Substitutions in an antibody Fv directed at an antitoxin toxin-binding domain

A surface that mixes aromatic rings with charged groups poses a double problem: a binder must cover the rings without leaving buried charges unpaired. The site studied here, on the Antitoxin Xre/MbcA/ParS-like toxin-binding domain-containing protein from Fluviicola sp. RIFCSPHIGHO2_12_FULL_43_24, presented such a mixture across helices and loops. No experimental measurements were involved; all structures and binding effects were computational predictions.

Target sequence: MIGQKHIFKNIPNSMNDTDILMHLQGEKVNWEYVQTLKESTQFKDEVLSGWLNVSVKTFRSYKKPDQEIDINIKEHVLLLLSLVQHGKKIFRSMEKFGEWLNSENFYFNKKAPIDYLKTITGIRFIDDRLTAMEYGDNV

Starting Fv: VH: QVKLVESGGGVVQPGRSLRLSCEASGFTFSDYGMHWVRQAPGKGLEWVAVIRAKGNKKYYADSVKGRFTISRDNSKNTVFMQMDSLRAEDTAVYYCHRLRVTGNYLESYWGQGTLVTVSS VL: DIQMTQSPSTLSASVGDRVTITCRASQFIYDLVAWYQQKPGKAPKLLIYKADTLESGVPSRFSGSGSETHFTLTISSLQPDDVATYYCQEVFYIPPTFGQGTKVEIK

In silico complex, binder last:
Amino acid sequence: MIGQKHIFKNIPNSMNDTDILMHLQGEKVNWEYVQTLKESTQFKDEVLSGWLNVSVKTFRSYKKPDQEIDINIKEHVLLLLSLVQHGKKIFRSMEKFGEWLNSENFYFNKKAPIDYLKTITGIRFIDDRLTAMEYGDNV
Amino acid sequence: QVKLVESGGGVVQPGRSLRLSCEASGFTFSDYGMHWVRQAPGKGLEWVAVIRAKGNKKYYADSVKGRFTISRDNSKNTVFMQMDSLRAEDTAVYYCHRLRVTGNYLESYWGQGTLVTVSS
Amino acid sequence: DIQMTQSPSTLSASVGDRVTITCRASQFIYDLVAWYQQKPGKAPKLLIYKADTLESGVPSRFSGSGSETHFTLTISSLQPDDVATYYCQEVFYIPPTFGQGTKVEIK
């Protein structure tokens, strides 16, 4: 009997459009994905719903077994999970990655990396920066 | 006090191999990714390859992919580039480069370069 | 990979002239660009990082500006010691890409 899969096992550190499409076709992206995002990041519902551009009420409704999640929200959640996995690998902990996400950065025009997570383009922008940091190493 | 010293350049015929070395001092080498950058005579700077601090990820310019191999020995503070199937177009000064963006500034340190000449 | 398009390729000016060199990135790189000076037979020397921040020890006649995709290096009053080739490099992505260079000469 295969036990409950850890969501992160099937999510690469970087997801291109094909990876997202394949994942959405092969897996049910439901509340378990959203819950994994909450638990791994420890961000509040207000923050996460703000990134996904939904009300807190709508966000919390995703717990319901019969609640469908819009395809755009599923895509956004997958990319956030991929970003979290990538950031945790680089910073060695979610605590340190969270600190980096919330810090105003000199090279982001004094905006924090977390301010870019409302859009797919912003998430990819931050992920590309994380990739470059891997090669200069961030320790 | 950061110091990078390249060696292993020379004159070789097309199709032959060379191994470049870059010996580092003045910093904790094992904490930093390392790059190779080359410059053909009279031409611009061309990025060639990078290796992560632990050596577990590498990336290459398309022009050298499959022919060049970057590696490192952190116990010797040395990054290497094995250059196989050399072509005339690979003739260049090869620089070792430590490049890292920090929150406050850019770390950009260069060696003096080693010349590789590929000719008949 | 992104492209850094540097112009002009060569520039000839008189001592005391204001000189401007440009780089355009093919993708958004915010302000993560460096400018280098290189003299013959020498390694590149960092002049400017983060688009507009002068490296320690670099003369104040050098300045940088720009953000996002459009960047400039300016020499407010060209001196004989400034005869060199100048390169931009984006440091946002992997690989970190160079412009093709601008050779600055005195008439």

Binder residues are labelled HC (heavy chain) or LC (light chain) and numbered sequentially along each chain; residues without a label belong to the target. Each design was compared with the parent sequence, meaning the best one found up to that point.

The first design, LC Tyr30Gly, was predicted to bind more tightly and became the parent sequence. In CDR-L1, the tyrosine had lain against Tyr107, Phe108, Asn109, Tyr116 and Phe125 and hydrogen-bonded to Tyr116, whereas glycine only grazed Tyr107. LC Phe28 gained contact with Phe108, while HC Arg52 lost its salt bridge to Glu134. These mostly subtractive changes did not explain the improvement.

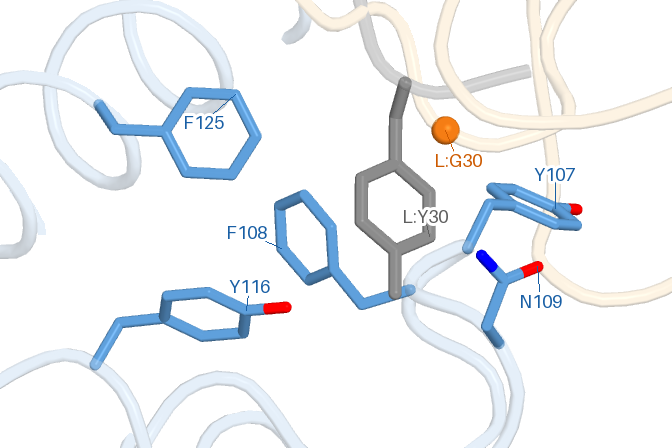
LC Tyr30Gly beside Tyr107, Phe108, Asn109, Tyr116 and Phe125, with the old side chain gray, the new one orange and target residues blue. These views use one predicted model apiece and draw its polar contacts as dashes; a bond that most other predictions lack is treated as absent in the text.

LC Ile94Gln scored far below the parent sequence. No reliable binding geometry emerged. The CDR-L3 isoleucine had rested on Ala132 and Tyr135, a largely nonpolar patch that probably offered a glutamine amide little compensation for shedding its water.

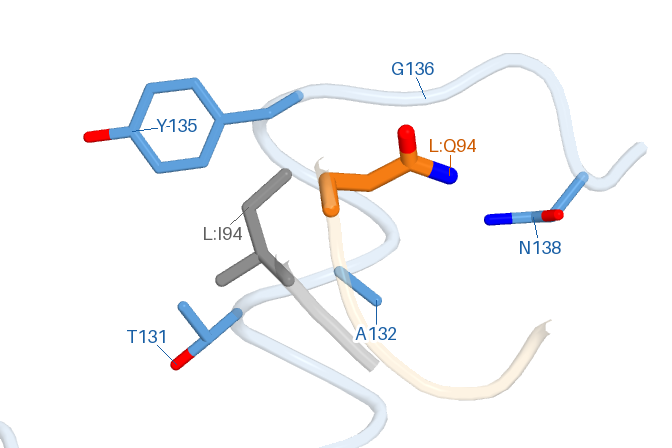
LC Ile94Gln near Ala132 and Tyr135.

HC Gly103Trp + LC Phe28His + LC Phe92Ala was predicted to bind much more weakly, and could not be placed with confidence. HC Gly103 had made a backbone hydrogen bond to Tyr107, LC Phe28 had touched Phe108 and Phe125, and LC Phe92 had covered Phe106, Phe108, Phe125 and Arg129. Lost aromatic packing and added CDR-H3 bulk were both plausible causes.

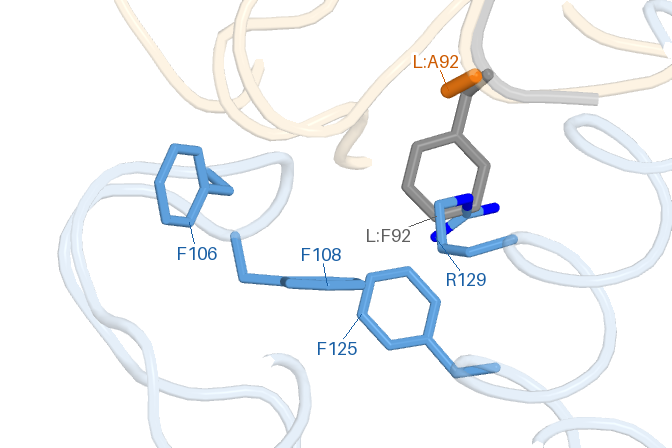
LC Phe92Ala with Phe106, Phe108, Phe125 and Arg129.

With HC Asp31Ser + LC Leu32Phe + LC Tyr93Lys, predicted binding became much tighter, and all three substitutions were carried forward. HC Ser31 made a backbone-to-backbone hydrogen bond with Asn138, which the aspartate had simply rested against. LC Phe32 added Phe108 to the leucine's contacts with Tyr107 and Arg129, and LC Lys93 turned plain packing on Asp128 into a salt bridge. HC Tyr105 and LC Asp31 also gained backbone hydrogen bonds to Tyr107. Better ring coverage and charge pairing may both have helped, but no substitution was tested alone.

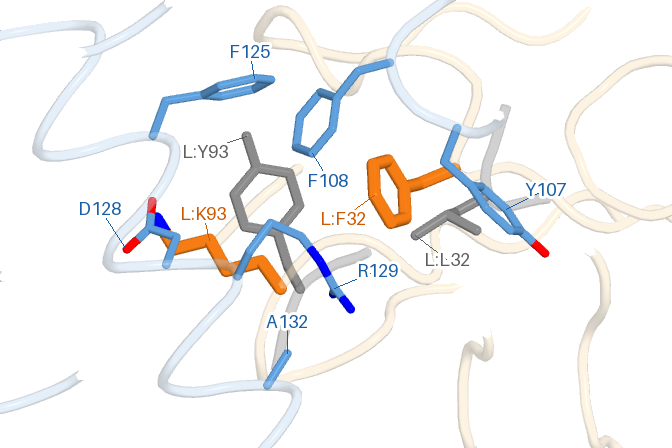
LC Leu32Phe + LC Tyr93Lys among Tyr107, Phe108, Asp128 and Arg129.

HC Gly33Ala + HC Arg52Leu + LC Phe92Tyr scored far below the new parent sequence, with no dependable model of the complex. HC Gly33 had sat at the edge of Tyr135, Gly136 and Asp137. HC Arg52 had paired with Asp137 and hydrogen-bonded to the Glu134 backbone, which a leucine side chain cannot do, and LC Phe92 had lain against Phe125, Asp128 and Arg129. Any of the three changes could have contributed.

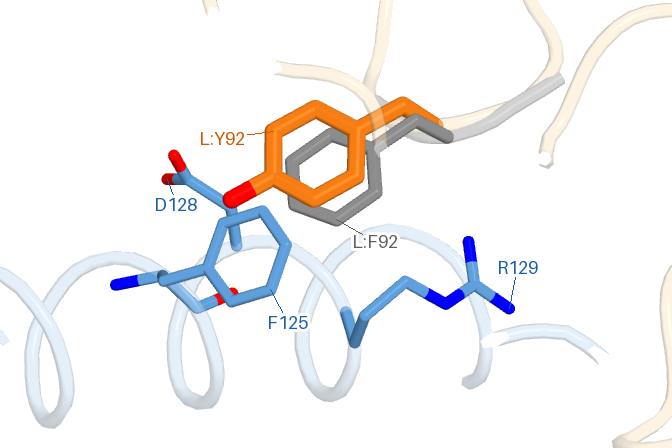
LC Phe92Tyr, laid onto the parent's pose, with Phe125, Asp128 and Arg129.

Much weaker binding was predicted for HC Gly33Lys. Unlike the glycine, this CDR-H1 lysine packed against Tyr135 and formed a salt bridge with Asp137, and HC Arg100 and HC Val101 gained hydrogen bonds nearby. However, HC Ser31 and HC Tyr32 lost Asn138, and HC Arg52 lost its packing on Glu134. A side chain here apparently displaced neighbouring interactions, at a cost that the ion pair did not repay.

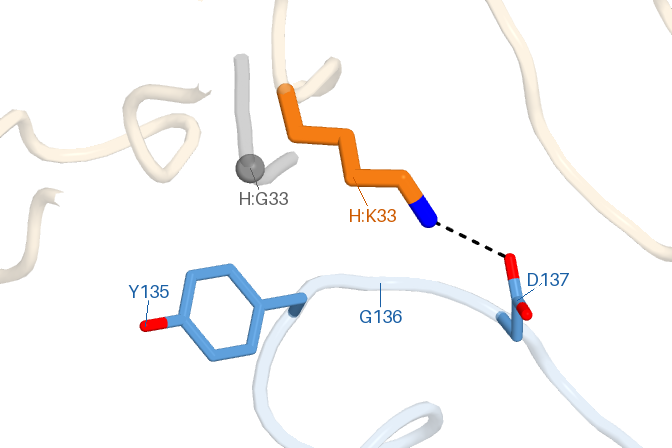
HC Gly33Lys facing Tyr135, Gly136 and Asp137.

The design HC Ser31Lys + HC Tyr59Ser + LC Lys93Arg scored below the parent sequence. HC Lys31 kept the backbone bond to Asn138, and LC Arg93 kept the salt bridge to Asp128. HC Ser59, however, scarcely reached Tyr135, against which the CDR-H2 tyrosine had packed, making this the likeliest source of the decline.

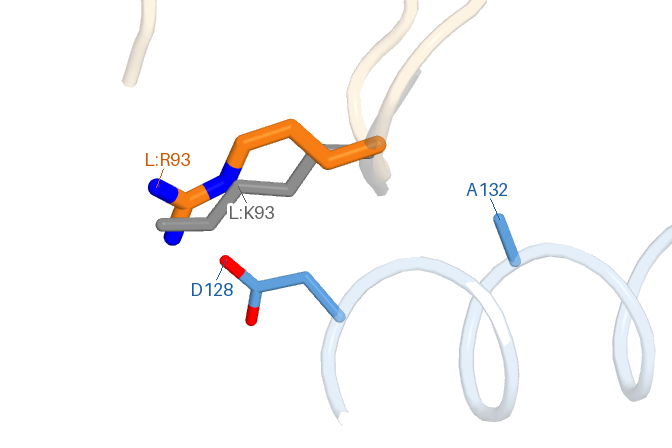
LC Lys93Arg near Asp128 and Ala132.

HC Gly33Asp + HC Tyr105Phe + LC Val91Gln was predicted to bind far more weakly and yielded no trustworthy pose. HC Tyr105 and LC Val91 had used their backbones to bond to Tyr107 and Arg129, respectively. An aspartate at HC 33 would have brought both bulk and like charge close to Asp137, although its effect was not isolated.

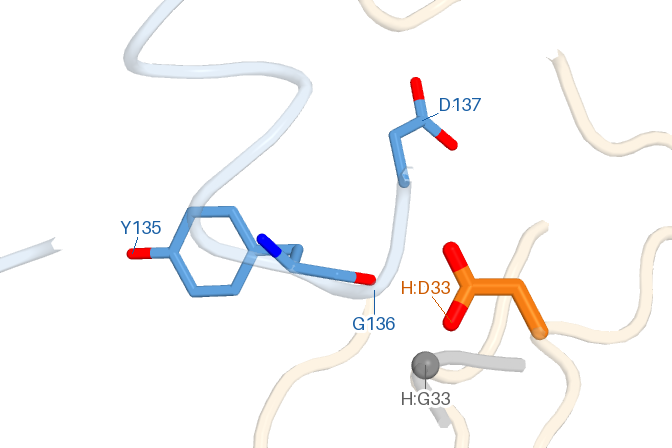
HC Gly33Asp beside Tyr135, Gly136 and Asp137.

HC Ser31Arg + HC Ile51Arg + HC Val101Lys fell far below the parent sequence in score, and its placement was uncertain. The original residues had, in turn, bonded to Asn138, brushed Tyr135 and packed against Tyr107. Exchanging two hydrophobic side chains for long cations may have disturbed both the loops and their nonpolar contacts.

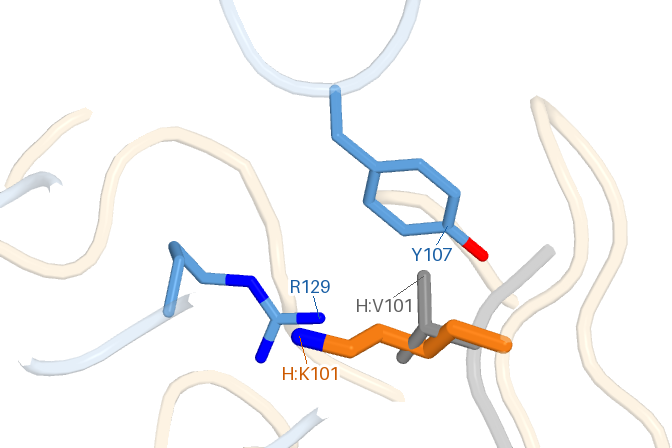
HC Val101Lys, laid onto the parent's pose, with Tyr107 and Arg129.

The single substitution HC Val50Tyr greatly weakened predicted binding, leaving no convincing complex. This CDR-H2 valine had packed against Tyr135, and a second, bulky ring probably crowded the space that the target's tyrosine occupied.

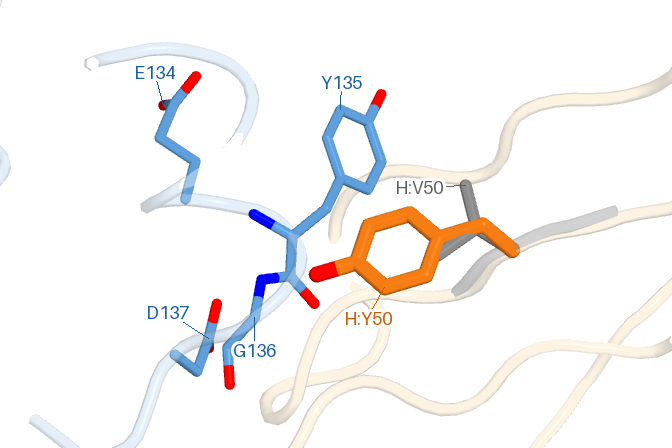
HC Val50Tyr, laid onto the parent's pose, with Glu134, Tyr135, Gly136 and Asp137.

HC Gly103Leu + HC Leu106Gly + LC Phe32Tyr scored below the parent sequence. HC Leu103 reached Trp100 and Asn105, and HC Val101 gained a backbone hydrogen bond to Arg129. Against this, HC Gly106 gave up the leucine's light touch on Tyr107, LC Tyr32 lacked the phenylalanine's contact with Phe108, and HC Tyr105 lost its bond to Tyr107. A looser hold on this aromatic loop seemed to outweigh the gains.

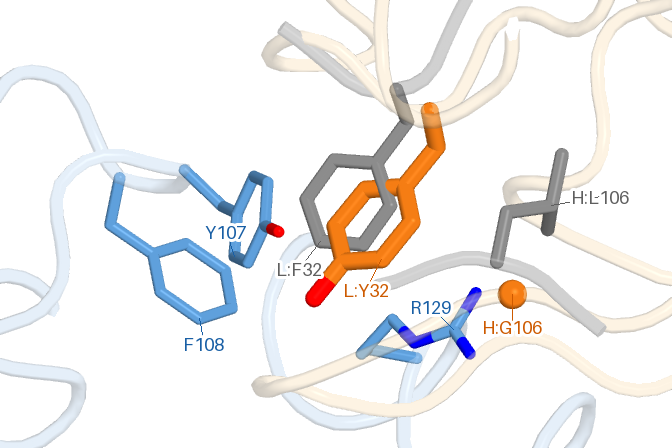
LC Phe32Tyr + HC Leu106Gly around Tyr107, Phe108 and Arg129.

HC Gly103Asp + LC Gly30Phe + LC Asp31Thr was predicted to bind more tightly and replaced the parent sequence. Both glycines had made only glancing contacts. HC Asp103 now packed against Asn105 and bonded backbone-to-backbone with Phe106, while LC Phe30 settled against Phe108, Tyr116 and Phe125. LC Thr31 hydrogen-bonded to the Tyr107 backbone, as the aspartate's main chain had done. Since tyrosine had scored below glycine at LC 30, the missing hydroxyl or the changed surroundings may have made a ring acceptable, but credit could not be apportioned.

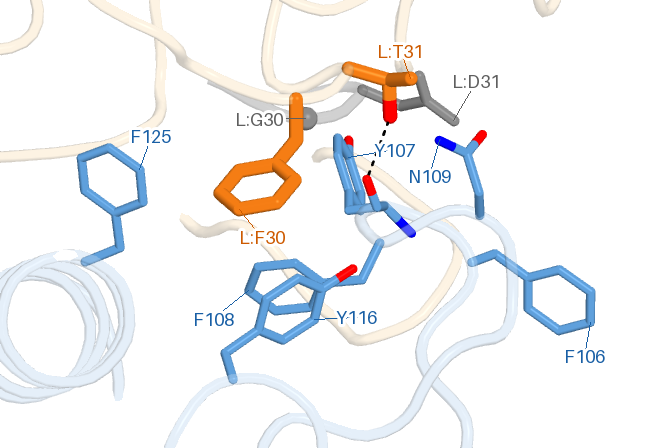
LC Asp31Thr + LC Gly30Phe with Tyr107, Phe108, Tyr116 and Phe125.

HC Arg52Leu, now on its own, was predicted to bind more weakly. Leucine preserved the packing on Glu134 and Tyr135 but not the hydrogen bond to the Glu134 backbone, suggesting that this CDR-H2 position benefited from a donor. Elsewhere, LC Tyr49 gained and HC Asn104 lost contact with Phe106, and LC Lys50 bonded to Asn109.

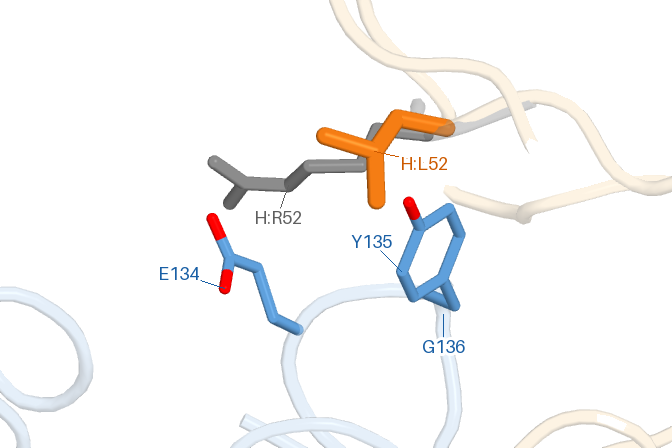
HC Arg52Leu next to Glu134, Tyr135 and Gly136.

For HC Arg100Pro + LC Tyr49Leu + LC Phe92Leu, the score was far below that of the parent sequence. Proline lost the arginine's packing on Gly136, while framework position LC 49 remained marginal. LC Leu92 kept Phe125 but lost Asp128 and Arg129, including the backbone hydrogen bond. CDR-H3 gained bonds to Arg129 and Trp100 but surrendered contacts with Phe106 and Tyr107, perhaps because proline reshaped the loop.

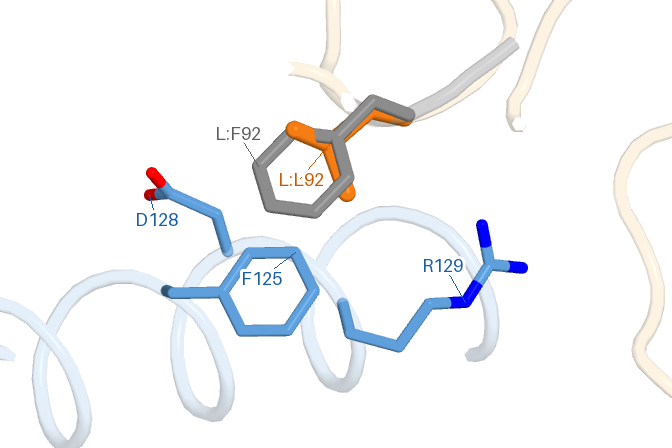
LC Phe92Leu with Phe125, Asp128 and Arg129.

The best design overall scored far above the starting Fv and had a confidently predicted interface. Its net changes were HC Asp31Ser + HC Gly103Asp + LC Tyr30Phe + LC Asp31Thr + LC Leu32Phe + LC Tyr93Lys.

Final Fv: VH: QVKLVESGGGVVQPGRSLRLSCEASGFTFSSYGMHWVRQAPGKGLEWVAVIRAKGNKKYYADSVKGRFTISRDNSKNTVFMQMDSLRAEDTAVYYCHRLRVTDNYLESYWGQGTLVTVSS VL: DIQMTQSPSTLSASVGDRVTITCRASQFIFTFVAWYQQKPGKAPKLLIYKADTLESGVPSRFSGSGSETHFTLTISSLQPDDVATYYCQEVFKIPPTFGQGTKVEIK

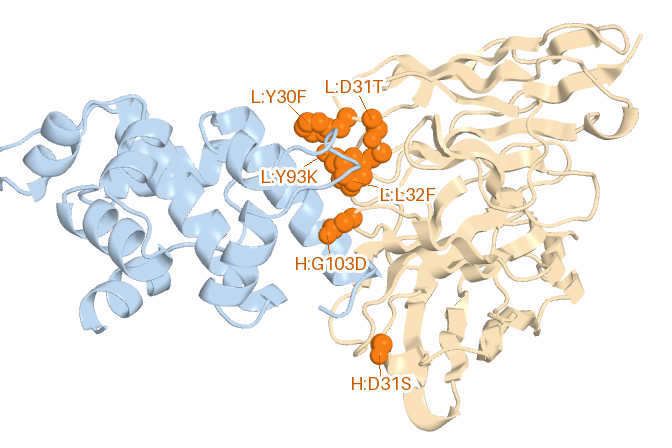
The final complex, with the target pale blue, the binder pale orange and side chains differing from the start as orange spheres.

Taken together, the predictions favored phenylalanines at LC 30, 32 and 92 over the surface formed by Tyr107, Phe108, Tyr116, Phe125 and Arg129, with hydrogen bonds to the Phe106–Tyr107 loop from HC Asp103, HC Tyr105 and LC Thr31. They also favored lysine at LC 93 beside Asp128, although its salt bridge did not persist in the final model. These preferences came from combined substitutions, as did the case for keeping HC Tyr59 against Tyr135. Single substitutions gave firmer guidance around Tyr135: compact hydrophobic side chains at HC 50 and LC 94, a hydrogen-bonding arginine at HC 52, and glycine at HC 33. The changes to avoid, by these predictions, were added bulk at HC 33 or HC 50, even with a salt bridge on offer, a polar side chain at LC 94, and probably any replacement of LC Phe92.